Q: The target is a WYL domain-containing protein from Paenibacillus.

Target sequence: MQFEMYQHHHVSRYLDRILMSILNESPCRIHYSKNSQDTSYEVQFFKISARFGQWYATGIELSTNKYRVFRCDRITSVVEEDAQSRSHKLHHL

Starting nanobody: QVQLVESGGGLVQSGDSLRLSCTASGRIVFLPIMGWYRQAPGKRRELVADITYGGTKKYADSVKGRFTISRDNTKDTVYLQMNSLKPEDTAVYYCNAVSLEEELLYWGKGTQVTVSS

Structure prediction before any mutation:
């Protein structure tokens, strides 16, 4: 896969970590900042997409089994975790 | 909570057409993206088409020229017109909707489409 887009260094920092977590099928713990609130999620990501001039990462939140879509510029930290049995059984994509 | 209800699936012959529809109901939220995915047995769920609230459409290469997506924003309903169906289009078709405000992605229960040769 080739990168054909111009990317600002700071905005795209976590895209590589999220992409690696997708390839490794390992969950991430992320911190997400929205409306001056910081929320922690444990997510098994499976997709990165660009829409509306923004990057988004889509995954399954492991504590709730909900599908979530995160705007990547709101992610303030990404820590890849142990890939064992925390992922959803079906790996929907 | 939003619920997505699909309809329009069935058994058809190669070359036939089908029209799928999916209506979002329940808690009223803005759904900037609605669309369709499909999953054949033993395969991963794949995007078929999606459409933004403003009407911008995206299609998988395998369906371009045969499938048309549209939406009625007054009814929170998305449609998939499937023409020139092939046996390889056989799958469960899932409605999908995205709420960016909630950071949630919703799925329907799926509707079976079977295309016989």
């Amino acid at each position: 896969m080739q990168f054909e887009m111009y990317q600002h260094h700071h905005v795209s920092r976590y895209l590589d970590r999220i992409l690696m977590s997708i390839l490794n099928e390992s969950p991430c713990r992320i911190h997400y900042s929205k409306n001056s609130q910081d929320t922690s999620y444990e997510v098994q990501f499976f997709k990165i997409s660009a829409r509306f001039g923004q990057w988004y990462a889509t995954g399954i939140e492991l504590s709730t089994n909900k599908y979530r879509v995160f705007r990547c510029d709101r992610i303030t930290s990404v820590v890849e975790e142990d890939a064992q049995s925390r992922s959803h059984k079906l790996h929907h994509l | 909570q939003v619920q997505l209800v699909e309809s329009g699936g069935g058994l058809v012959q190669s070359g036939d057409s089908l029209r799928l529809s999916c209506t979002a109901s329940g808690r009223i939220v803005f759904l900037p993206i609605m669309g369709w995915y499909r999953q054949a047995p033993g395969k991963r769920r794949e995007l078929v088409a999606d459409i933004t609230y403003g009407g911008t459409k995206k299609y998988a290469d395998s369906v371009k020229g045969r499938f048309t997506i549209s939406r009625d924003n007054t009814k929170d309903t998305v449609y998939l017109q499937m023409n020139s169906l092939k046996p390889e289009d056989t799958a469960v078709y899932y409605c999908n909707a995205v709420s960016l405000e909630e950071e949630l992605l919703y799925w329907g229960k799926g509707t079976q489409v079977t295309v016989s040769s």

A: All structures and binding effects here are predictions; no binder was made or tested.

Q: Numbering each chain sequentially, binder T52 touches target F52, and E101 hydrogen-bonds through its backbone to target K34. Binder E103 contacts target Y32, forms salt bridges with K34 and R74, and pairs backbones with V69. Is T52W/E101K/E103W predicted to impair binding?

A: Yes, severely. No reliable pose emerges. Removing acids beside basic target residues may contribute, though the mutations' effects can't be separated.

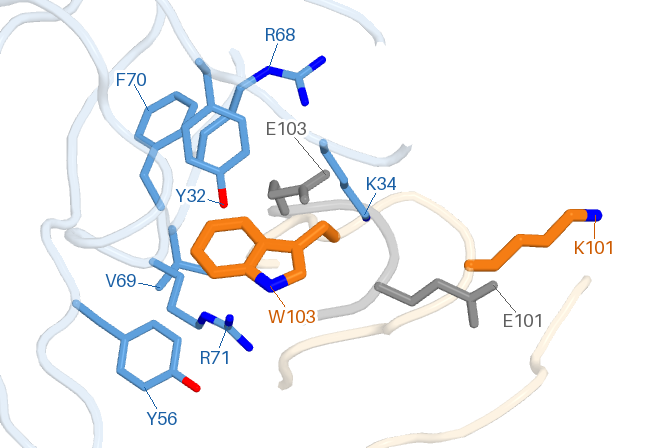
E103W and E101K overlaid on the earlier pose near target Y32, K34 and V69, with old side chains gray, new ones orange and target residues blue. Here and below, any dashes link polar atoms that lie close in one sampled model; some don't hold up in repeat predictions, and the text doesn't count them.

Q: Binder L104, in CDR3, rests against target K66 and R68. Is L104Y expected to enhance or reduce affinity?

A: It is expected to reduce it. Tyrosine keeps both contacts, and binder E103 gains a salt bridge to target R68, so the contacts don't explain the loss.

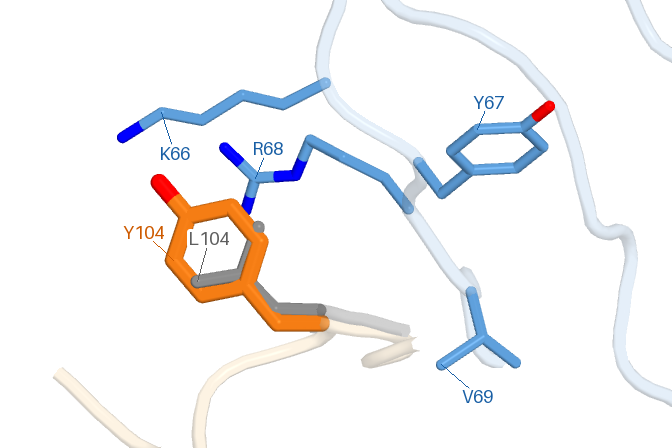
L104Y beside target K66 and R68.

Q: In CDR1, binder P32 lies against target F52. Does P32G show enhanced predicted affinity over the starting design?

A: No, diminished. Glycine hardly reaches F52, and binder I33 loses contact with target R51, although T56 gains a backbone hydrogen bond there. The aromatic ring probably needs a side chain against it.

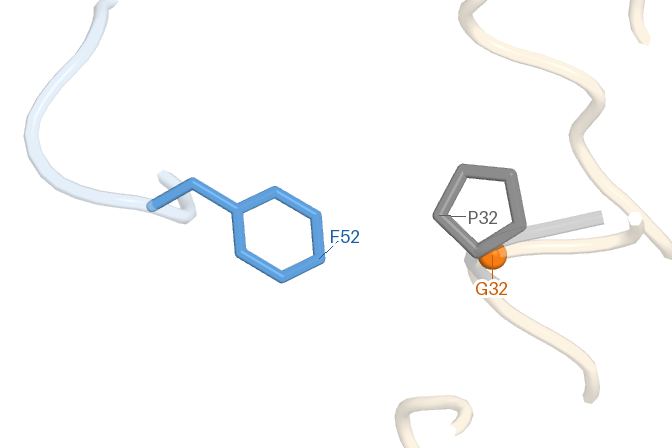
P32G beside target F52.

Q: Binder S99 only grazes target V69, while E103 bridges target K34 and R74. Does S99L/E103W tend to improve or spoil modelled binding?

A: It spoils it badly, leaving no dependable pose. Both variants containing E103W fare this way, suggesting that a bulky, uncharged ring suits this basic patch poorly, but neither isolates it.

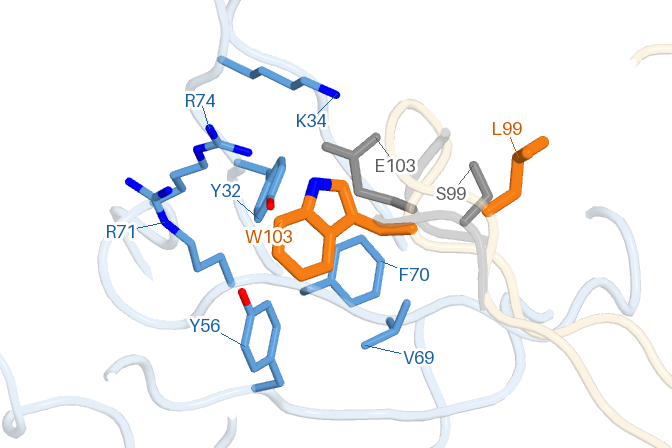
E103W and S99L overlaid on the earlier pose near target K34, V69 and R74.

Q: Binder D50, in CDR2, forms a salt bridge with target R51. S99 skims target V69, and L100 nestles against F52, Y56 and V69. Is D50L/S99R/L100M predicted to hold the target more firmly?

A: No, far less firmly, and its placement is uncertain. Leucine cannot pair with arginine's charge, which is one possible cause.

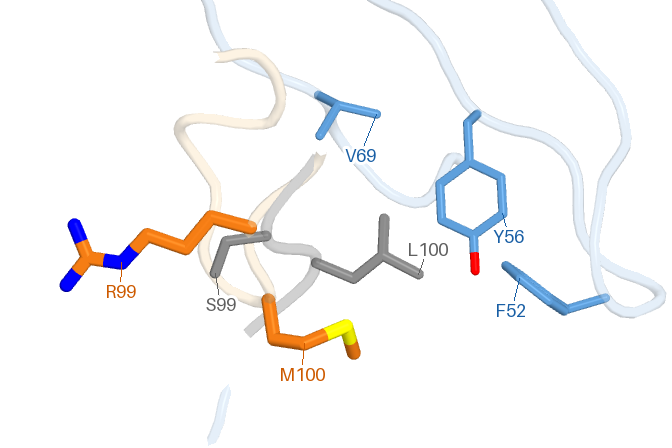
L100M and S99R overlaid on the earlier pose near target F52, Y56 and V69.

Q: Binder I33 touches target R51 and F52, while L105 lies against target Y67 and pairs with its backbone. Does I33P/L105V improve predicted affinity?

A: No, it drops sharply, with no convincing pose. Proline could distort CDR1, or the shorter valine could cover Y67 poorly.

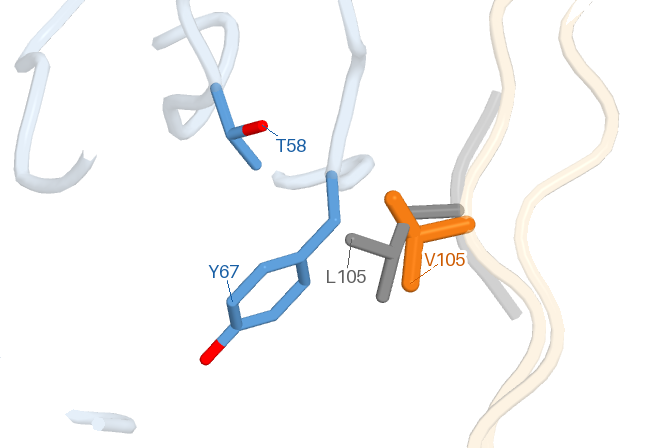
L105V near target T58 and Y67.

Q: Binder E101 and L105 make backbone hydrogen bonds to target K34 and Y67, respectively. Is E101L/L105P predicted to impair binding?

A: Yes, greatly, and no pose is trustworthy. Proline lacks an amide hydrogen and may disrupt pairing with the target's strand, though losing the acid could also matter.

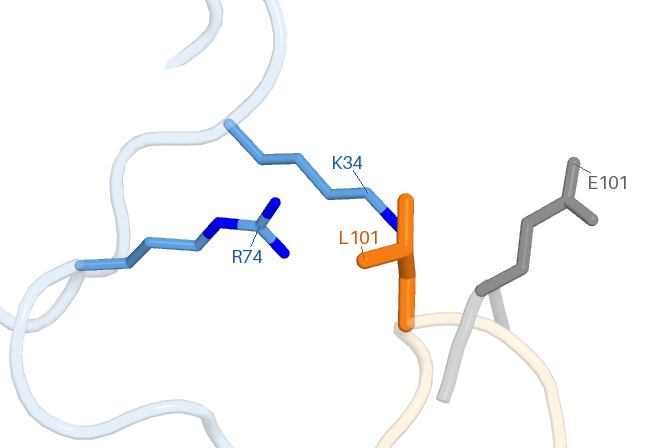
E101L overlaid on the earlier pose near target K34 and R74.

Q: Binder L104 sits against target K66 and R68. Is L104W expected to enhance or reduce affinity?

A: It is expected to reduce it greatly. Tryptophan keeps those contacts, but binder L105 loses its backbone bond to target Y67 while picking up T58 and R68. The large ring may push the paired backbones apart.

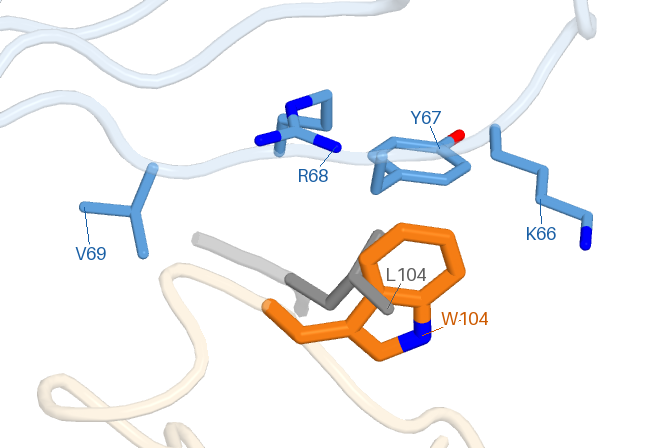
L104W beside target K66, Y67 and R68.

Q: Binder K58, in CDR2, sits near the like-charged target R51, and E103 bridges target K34 and R74. Does K58E/E103D show enhanced predicted affinity?

A: Yes, enhanced, and it becomes the current lead. E58 scarcely touches R51. The shorter D103 keeps the K34 bridge and V69 backbone pairing but loses R74, while binder L100 gains a backbone bond to K34. Relief of charge repulsion is a plausible, unisolated cause.

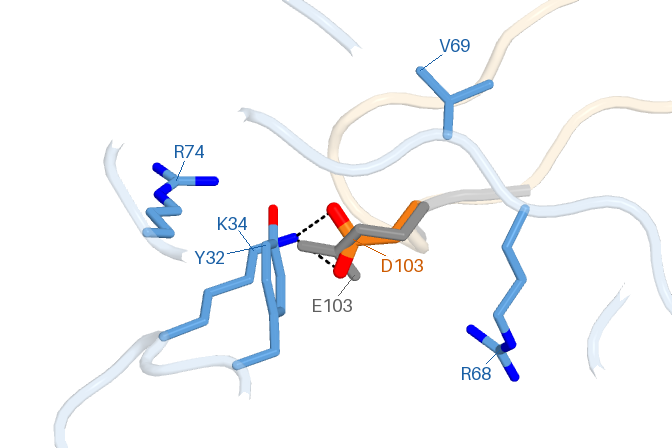
E103D near target Y32, K34, V69 and R74.

Q: In the current lead, I33 contacts target R51 and F52, L100 covers target F52 and Y56, and E102 bonds through its backbone to target R68. Does I33M/L100G/E102S tend to improve or spoil modelled binding?

A: It spoils it badly. M33 trades R51 for Y56, and S102 keeps its bond. G100 loses both aromatic contacts, and binder P32 leaves F52 as T56 meets it. Stripping leucine from this hydrophobic patch probably contributes.

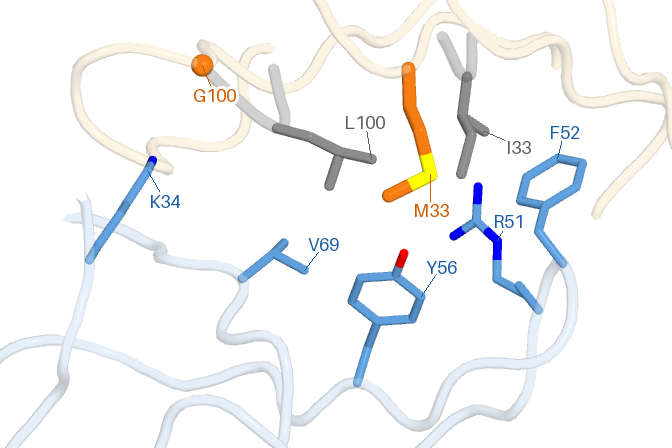
L100G and I33M near target R51, F52 and Y56.

Q: Binder D50 pairs with target R51. Is D50A predicted to hold the target more firmly than the current lead?

A: No, far less firmly, with no credible pose. This mutation comes alone, which suggests that the salt bridge is an anchor, consistent with the D50L variant.

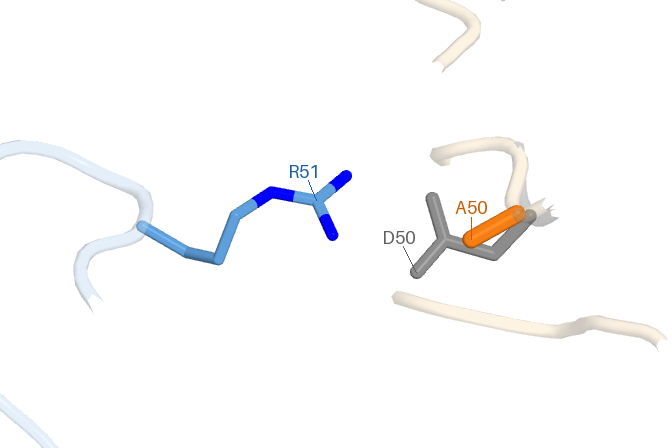
D50A overlaid on the earlier pose near target R51.

Q: Binder V98 touches target V69, and E102 makes a backbone bond to target R68. Does V98F/E102D improve predicted affinity?

A: No, it falls steeply. Both contacts survive, but binder L100 loses target F52 and Y56, and E101 loses its bond to K34. The bulkier phenylalanine may displace CDR3, though aspartate could also reshape it.

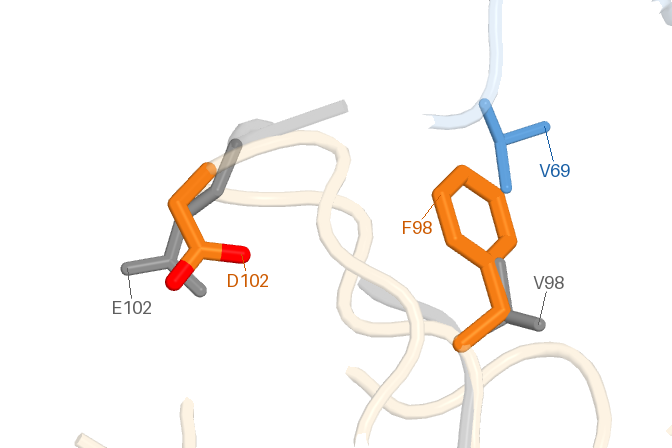
E102D and V98F near target V69.

Q: Binder P32 rests on target F52. Is P32N predicted to impair binding?

A: No, it improves binding and becomes the current lead. Asparagine keeps the F52 contact that glycine nearly lost, and binder E58 now lies against target R51. It may let the loop settle better while still covering the ring.

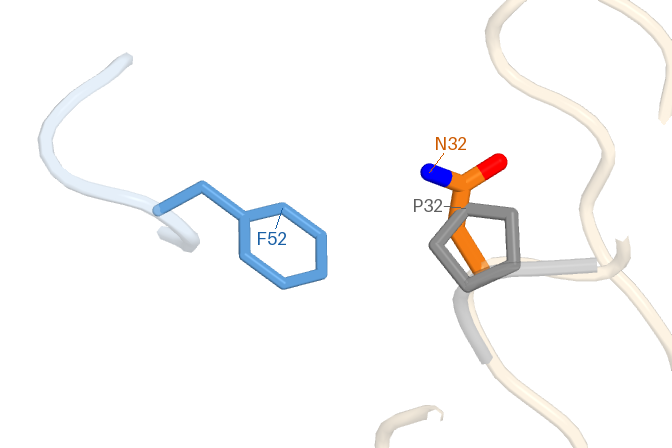
P32N beside target F52.

Q: Binder E58 now forms a salt bridge with target R51. L100 covers target F52 and Y56, and L104 meets K66 and R68. Is E58D/L100F/L104F expected to enhance or reduce affinity?

A: It is expected to reduce it greatly. The phenylalanines keep those contacts, with F100 adding target V69, but D58 has no stable partner and binder N32 loses F52. Aspartate may be too short, and the rings too bulky.

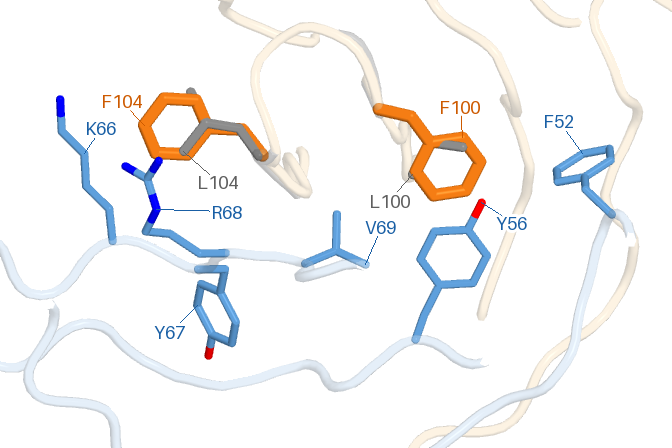
L100F and L104F near target F52, Y56, K66 and R68.

Q: Binder T52, in CDR2, touches target F52. Does T52D show enhanced predicted affinity over the current lead?

A: No, comparable, so it isn't kept. Aspartate retains the contact but forms no salt bridge with nearby target R51, perhaps explaining why the charge adds nothing.

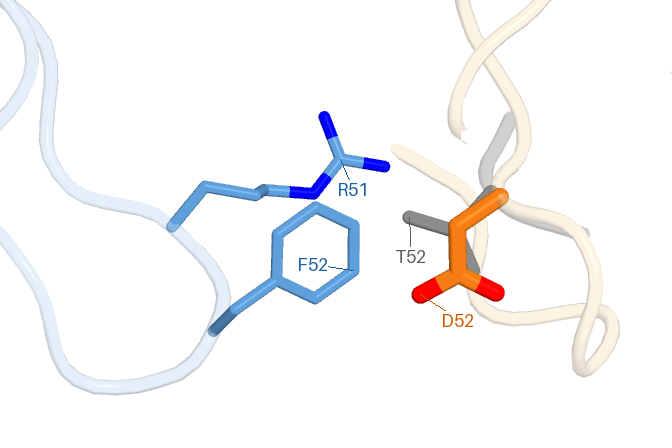
T52D near target R51 and F52.

Q: Binder K57 has no lasting target contact. D103 bridges target K34 and pairs backbones with V69, while L105 lies along target Y67. Does K57A/D103E/L105M tend to improve or spoil modelled binding?

A: It improves it, giving a new lead. A57 still has no steady partner. The restored E103 regains the target R74 bridge and hydrogen-bonds to Y32. M105 keeps the Y67 pairing and reaches target T58, while binder L100 loses its backbone bond to K34. Longer reach may help, but no single mutation can be credited.

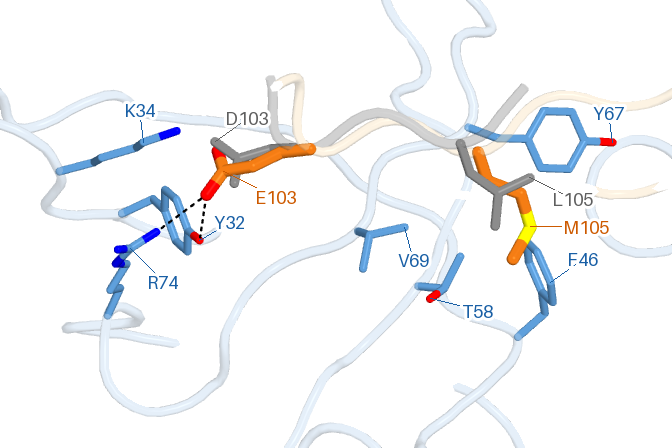
D103E and L105M near target Y32, K34, T58, Y67 and R74.

Q: Which design is best overall?

A: That last variant, which carries P32N/K57A/K58E/L105M and is predicted to bind far better than the start.

Final sequence: QVQLVESGGGLVQSGDSLRLSCTASGRIVFLNIMGWYRQAPGKRRELVADITYGGTAEYADSVKGRFTISRDNTKDTVYLQMNSLKPEDTAVYYCNAVSLEEELMYWGKGTQVTVSS

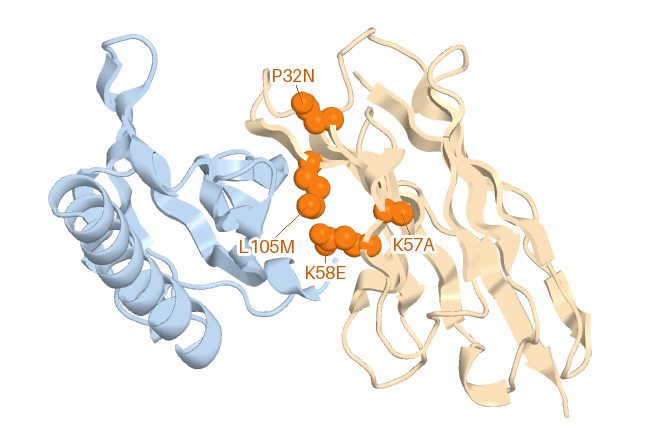
The final complex, with the target pale blue, the binder pale orange and side chains differing from the start as orange spheres.

Q: What does this target want from a binder?

A: The predictions favor acids facing its basic residues: binder D50 and E58 at target R51, and an acid at binder 103, where glutamate reaches both target K34 and R74. They favor covering target F52 with binder N32, I33, T52 and L100, that leucine also meeting Y56, and a compact V98 against target V69. Binder 103 and 105 pair backbones with target V69 and Y67, with leucine between them and methionine or leucine at 105.

They disfavor removing binder D50, glycine at 32 and large aromatics at 104. Tryptophan at 103, glycine at 100, phenylalanine at 98 and proline at 33 or 105 also look risky, though these appear only alongside other mutations.